# Designing a nanobody against a Corynebacterium LuxR-type protein

The target was an HTH luxR-type domain-containing protein from Corynebacterium.

Target sequence: MSLTFQKPKDDQRPQLTPREREVLLTWLDNPSKAATADLLGVAEDTVRSHISHIRHKYAALGRPARSKAELLIRAIEDGIITAGAR

Starting nanobody, numbered sequentially along the chain: QVQLQESGGGLVQAGGSLRLSCAASAAISDFNFMGWYRQAPGKERAAAAAASNDGDGAAADSVKGRFTISRDNAKNTVYLQMNSLKPEDTAVYYCAALRIGPVFTSYWGQGTQVTVSS

Folding the sequences together gives this model.
Amino acid sequence: MSLTFQKPKDDQRPQLTPREREVLLTWLDNPSKAATADLLGVAEDTVRSHISHIRHKYAALGRPARSKAELLIRAIEDGIITAGAR
Amino acid sequence: QVQLQESGGGLVQAGGSLRLSCAASAAISDFNFMGWYRQAPGKERAAAAAASNDGDGAAADSVKGRFTISRDNAKNTVYLQMNSLKPEDTAVYYCAALRIGPVFTSYWGQGTQVTVSS
């Protein structure tokens, strides 16, 4: 089934850097920030700092994402994760 | 591969409750996330709720406090408890399984209709 998802307007989506997107997507795929850090070849504090910064960007837009599941919902809404798309 | 089958939809009066079920043909513990999405008439499909494999769940802003997602890994079943239903909750509800790996993969059910009358 090929369906499109409704996206927020550009001014309601955070501006994530390419590295922030990479860290987020890797963490969503992994059980921990430590495992994410190992895959990316960085310190765990680097991953933690990027996730914190992403959460801050969402909170500043009035779209808080305090948990991993909330971040997943935001990523889907914003088109960061698209089903069946490259 | 996984096949997902939703059930529990129907007609309900505003203020009422429904519990949707989603039976999976494979272990749901193998997916990073399970979710419920909905598509109202004339609108794009939107996330309603999601749960991580470790049991962390969240609901979209429009239904937060009213909808609760849960998983029963032993039964390979995901649930959506919907309370305080409103006419704007009328939609086709889809269960989804997400494998977030080198290639993002999603699996979808056929959907179940929920209609909330005033």

All structures and outcomes here came from computational prediction, and nothing was measured at the bench.

## CDR2 and CDR3 at the target surface

G57→M/A58→V/A59→Y sharply decreased predicted affinity. In the starting nanobody, A58 rested against target A69 and E70, while its two neighbors only grazed the same helix. The variant could not be placed reliably. Crowding was a plausible cause, though no single replacement could be blamed.

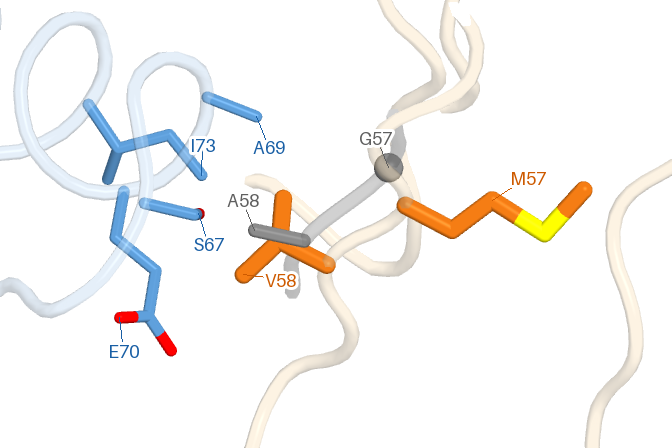
A58→V and G57→M near target S67, A69, E70 and I73, with old side chains gray, new ones orange and target residues blue. Only one of the repeated predictions is pictured each time, with dashes for its possible hydrogen bonds; some don't hold up in repeat predictions, and the text doesn't count them.

D56→N/S106→Y was predicted to be tolerated, with no real change, so the parent sequence stayed. Binder D56 had hydrogen-bonded to target S67 and the backbone of K68 and A69, whereas asparagine merely brushed A69. The tyrosine settled against target I81 and A83, perhaps offsetting that loss.

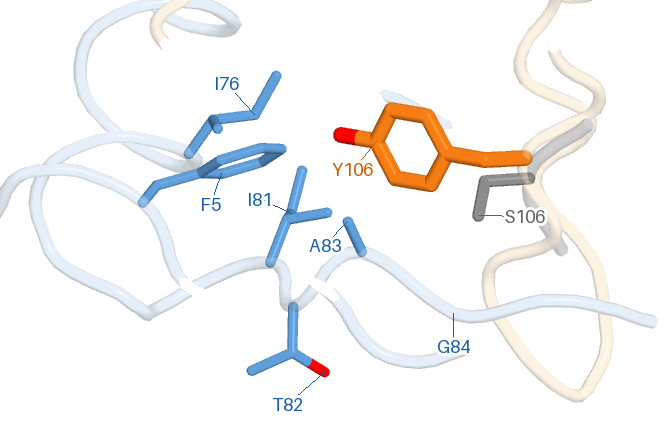
S106→Y beside target F5, I76, I81 and A83.

A59→P/F104→W scored below the parent sequence. Proline skimmed target I73 as alanine had, and tryptophan reached target I81, where phenylalanine had lacked a steady partner. Binder R45 gained a backbone hydrogen bond with target Q6, but binder D56 lost its bonds to S67 and A69, possibly because proline reshaped CDR2.

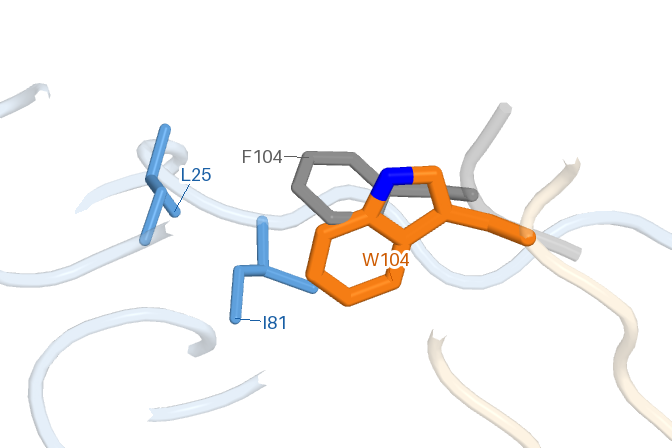
F104→W with target L25 and I81.

A58→Y/A59→I was computed to be strongly unfavorable. No dependable complex emerged, so there were no new contacts to inspect. An aromatic ring probably could not fit where the methyl group of binder A58 had met target A69 and E70.

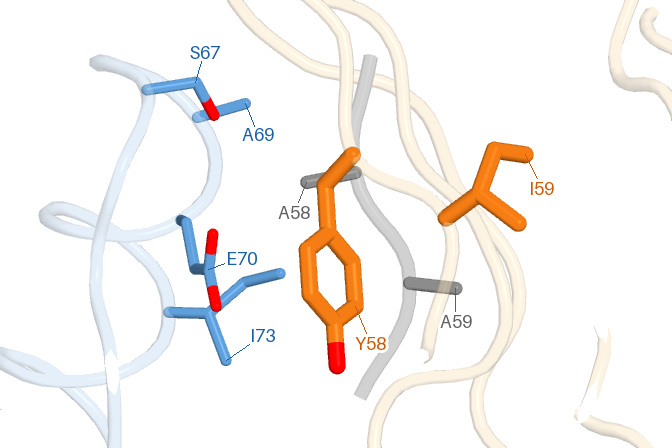
A58→Y and A59→I facing target S67, A69, E70 and I73.

With D56→G/G57→R, predicted affinity decreased. Glycine gave up the aspartate's hydrogen bonds to target S67, K68 and A69, and arginine made only glancing contact with S67 and A69. Apparently nothing made up for the missing polar contacts.

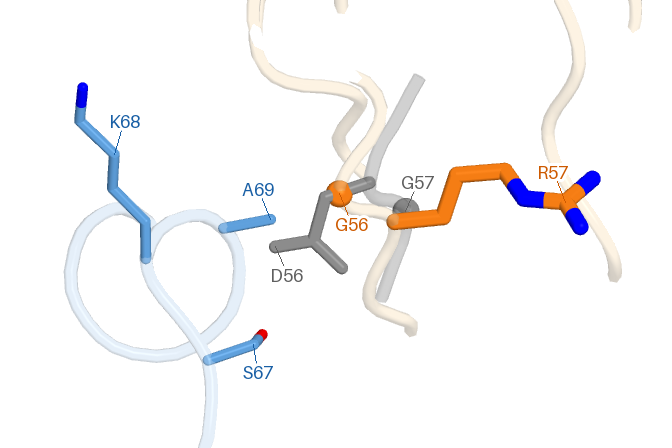
D56→G and G57→R near target S67, K68 and A69.

I100→K/G101→D/S106→E was predicted to be damaging. Lysine formed a salt bridge with target D29 but lost isoleucine's hydrophobic contact with L28. Binder D101 found no steady partner, E106 lay against target A83, and binder D56 again lost hydrogen bonds. An exposed salt bridge may have been a poor exchange for nonpolar packing.

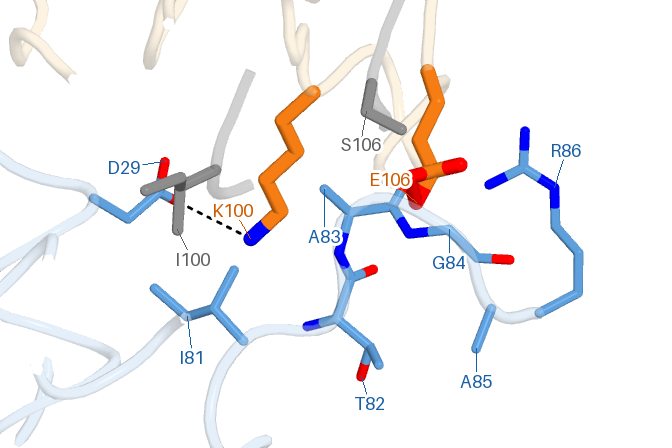
S106→E and I100→K with target D29 and I81 through R86.

A58→V/I100→M scored far below the parent sequence. The original residues had contacted target A69 and E70, and L28 and D29, respectively, but the variant had no trustworthy binding position. Valine at 58 had now appeared in two large losses, suggesting that its branched side chain fitted badly against the helix.

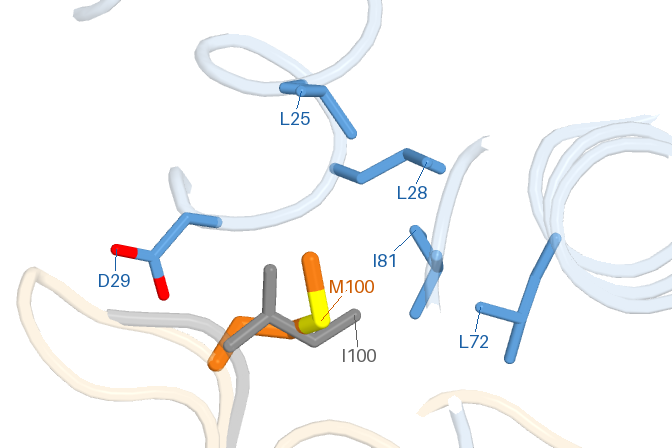
I100→M among target L25, L28, D29, L72 and I81.

G57→I/L98→I left predicted affinity about the same and was not kept. Binder I57 lightly touched target S67 as well as A69, and residue 98 remained at the fringe of target L72 and I76. Position 57 evidently had room for a larger side chain.

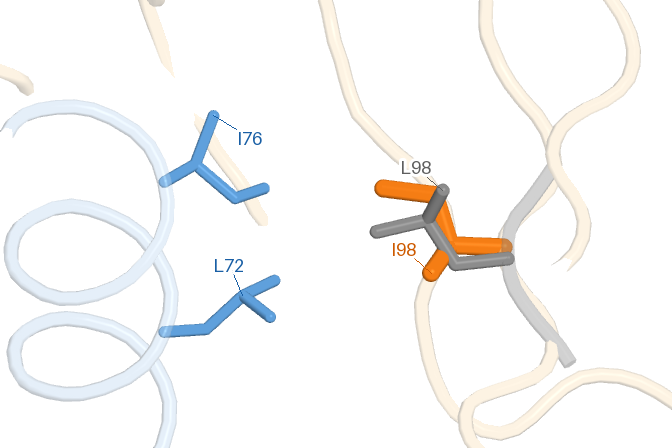
L98→I next to target L72 and I76.

## Position 58 and the target helix around A69

A50→G/A58→L/S106→D was computed to be unfavorable. Glycine gave up the contact with target I73, which leucine now reached along with A69 and E70, and aspartate hydrogen-bonded to the backbone of target L3. The nanobody shifted, separating its Y37 from target I76 and costing its D56 hydrogen bonds. Leucine may have fitted only by displacing the rest of the interface.

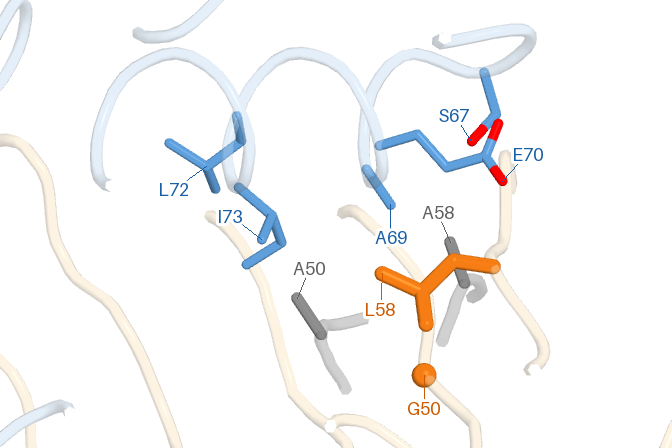
A58→L and A50→G with target A69, E70, L72 and I73.

Predicted affinity also decreased with A58→S/G101→S. Binder S58 still sat against target A69 and E70, and S101 hydrogen-bonded to target D29. However, contacts with target L28, S67 and I76 were lost, and binder D61 came close to the similarly charged target E70. Even an added hydroxyl at 58 may have disturbed the fit.

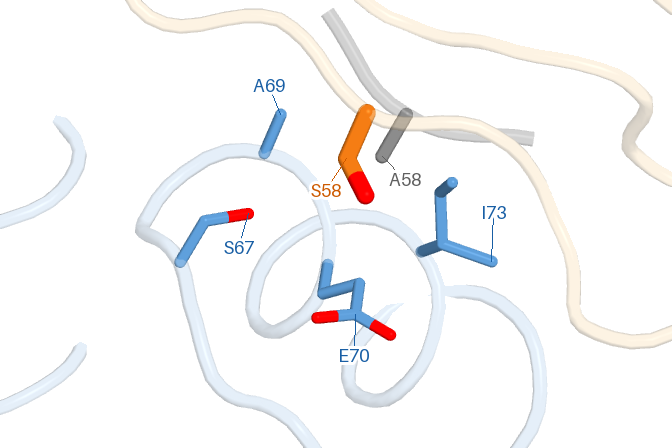
A58→S beside target S67, A69, E70 and I73.

N32→D/A58→G/V103→P increased predicted affinity, and this design became the parent sequence. Glycine only skimmed the target helix, while the backbone of binder G57 took over from D56 in hydrogen-bonding to target S67, and binder I100 reached target I81. Removing the methyl group may have let CDR2 settle more comfortably, although that replacement was never tested alone. Binder D32 lost asparagine's hydrogen bonds and put a negative charge beside target D29, and residue 103 had no steady contact before or after.

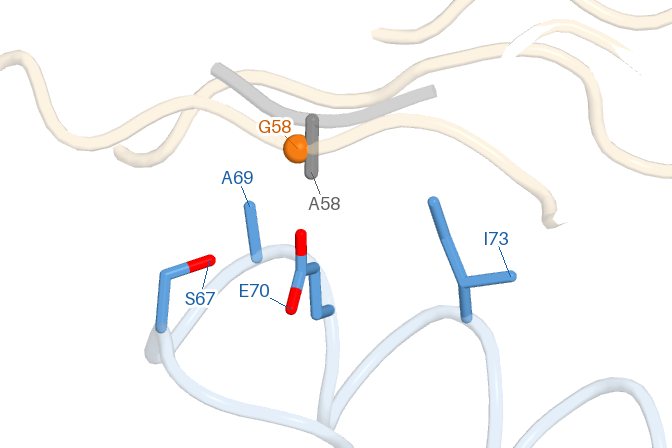
A58→G beside target S67, A69, E70 and I73.

## Contacts around target K68, L28 and I81

A50→Y/D56→Y was predicted to be severely damaging relative to the new parent sequence. Binder A50 had been tucked against target I73, and D56 had leaned on target K68 and hydrogen-bonded to its backbone. The variant could not be docked with confidence, plausibly because the rings needed more room than these sites offered.

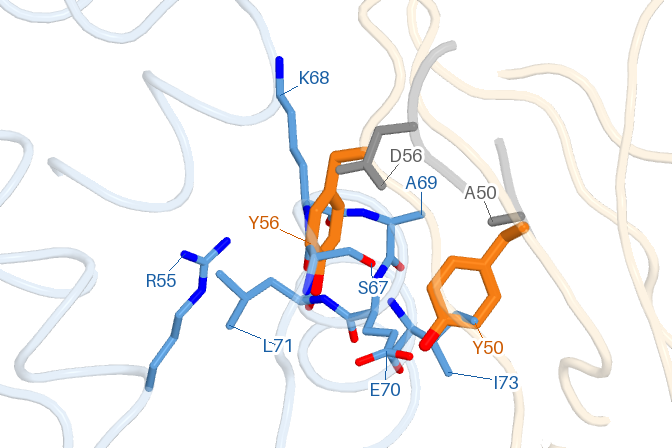
D56→Y and A50→Y laid onto the parent's pose, near target S67 through L71 and I73.

F33→S/I100→R/G101→V brought a large decrease in predicted affinity. Binder F33 had covered target L28, K68, A69 and L72, binder I100 had met L28, D29 and I81, and the G101 backbone had bonded to target D29. No reliable arrangement remained. Putting polar side chains in place of two hydrophobic ones probably dismantled the patch around target L28.

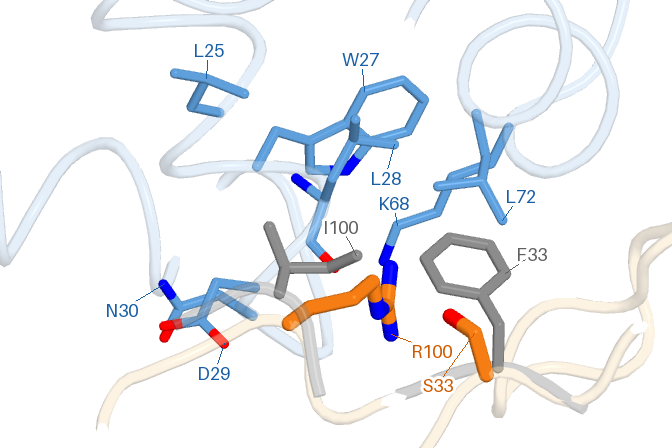
I100→R and F33→S superposed on the parent's pose, with target L28, D29, K68 and L72.

D54→N/S106→F scored below the parent sequence. Residue 54 stayed near target P31 but lost a faint contact with K68. Phenylalanine engaged target F5, I76, I81 and A83, far more than serine had, yet binder I100 lost its hold on I81. The two side chains may have competed, but the contacts did not clearly explain the result.

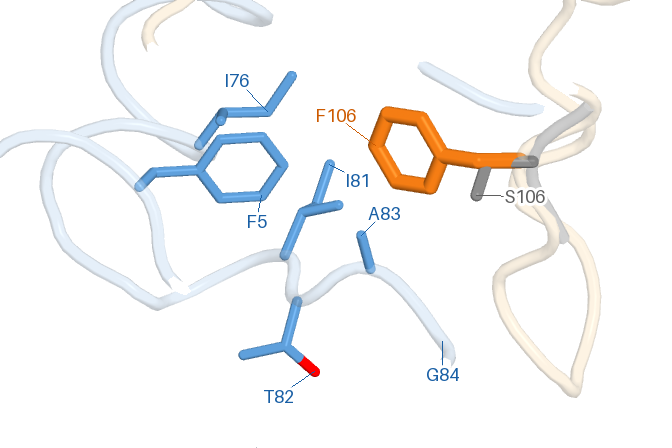
S106→F among target F5, I76, I81 and A83.

D56→Y/S106→Y was computed to be highly unfavorable. The complex was too uncertain to interpret. Tyrosine at 106 had been tolerated in an earlier background, so suspicion fell on the ring at 56, which replaced a compact hydrogen-bond acceptor beside the backbone of target K68.

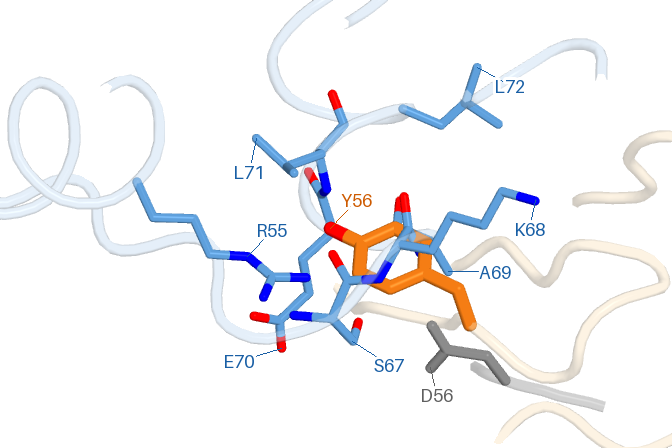
D56→Y overlaid on the parent's pose, with target R55 and S67 through L72.

## The loops facing target D29, S67 and I73

D32→N/G57→P was predicted to be advantageous and was carried forward. Restoring asparagine removed the like charge beside target D29 and recovered a hydrogen bond to its backbone. Proline kept the backbone bond to target S67 and may have stiffened CDR2, although binder D56 lost its contacts with K68. Either replacement could have supplied the gain.

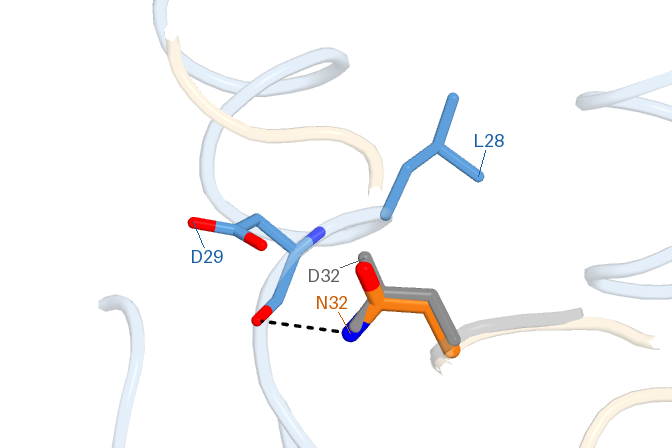
D32→N next to target L28 and D29.

A50→S/S106→A scored above the parent sequence and took its place. Serine preserved the contact with target I73, while alanine at 106 gave up a hydrogen bond to the backbone of target G84 and had no steady partner. Binder L98 now nestled against target L72, so the benefit may have come indirectly through better seating of CDR3.

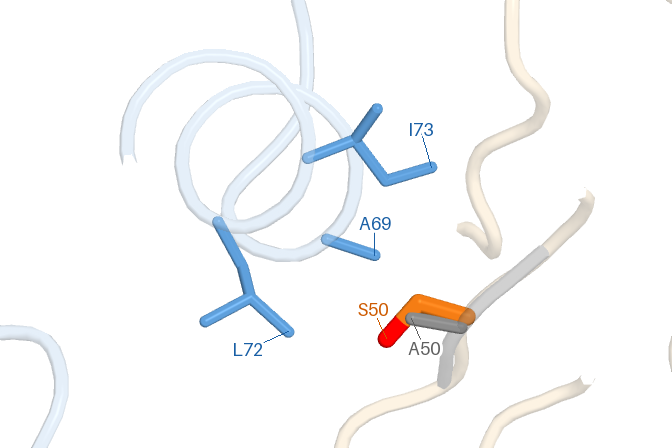
A50→S near target A69, L72 and I73.

N32→P/S50→A/I100→V decreased predicted affinity and was not retained. Proline could not make asparagine's hydrogen bond to the backbone of target D29. Alanine still met target I73, and valine kept isoleucine's partners while adding a backbone bond to D29. Elsewhere, binder Y37, A47 and L98 lost their packing with target I76, I73 and L72, suggesting a looser fit along the helix.

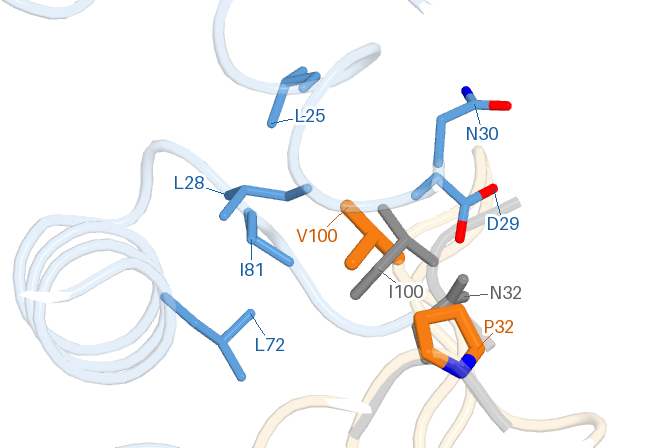
I100→V and N32→P with target L28, D29, N30 and I81.

## The interface as a whole

The best design came from the A50→S/S106→A step and carried A50→S/G57→P/A58→G/V103→P/S106→A relative to the start. Its predicted affinity was far above that of the starting nanobody, and its interface was modelled with confidence.

Final sequence: QVQLQESGGGLVQAGGSLRLSCAASAAISDFNFMGWYRQAPGKERAAAASASNDGDPGAADSVKGRFTISRDNAKNTVYLQMNSLKPEDTAVYYCAALRIGPPFTAYWGQGTQVTVSS

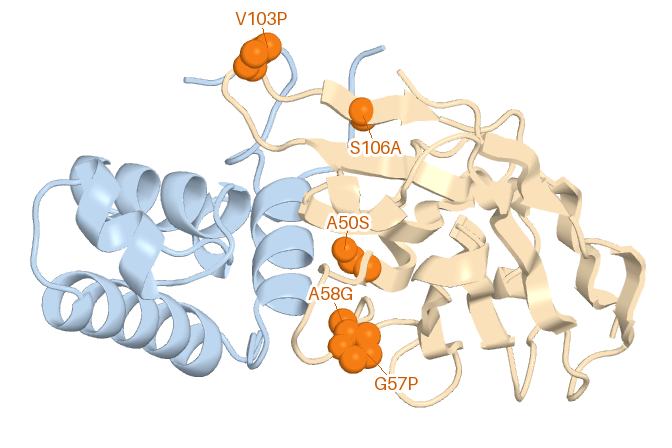
The final complex, with the target pale blue, the binder pale orange and side chains that differ from the start as orange spheres.

The predictions favored hydrophobic cover for target L28, L72 and I81, supplied by binder F33, L98, I100 and F104. Beside that patch, target D29 was best served by neutral hydrogen-bonding partners, binder N32 and the G101 backbone. The framework contributed too, although it was never varied. Binder Y37, E44, A46, A47 and W108 lay against the target's N-terminal segment and the helix bearing I73 and I76, while binder D61 and K64 formed salt bridges with target R74 and E70.

Against the target helix around A69, the predictions favored a compact CDR2, with glycine at 58, a small residue such as serine at 50, and a backbone at 57 placed to bond with target S67. They disfavored designs with anything larger than alanine at 58, tyrosine at 50 or 56, or polar residues in place of F33 and I100. Extra contacts from bulky residues at 104 or 106 brought no computed gain. Because every design combined replacements, these preferences remained inferences, but together they pointed to keeping the hydrophobic anchors and leaving room for the target helix.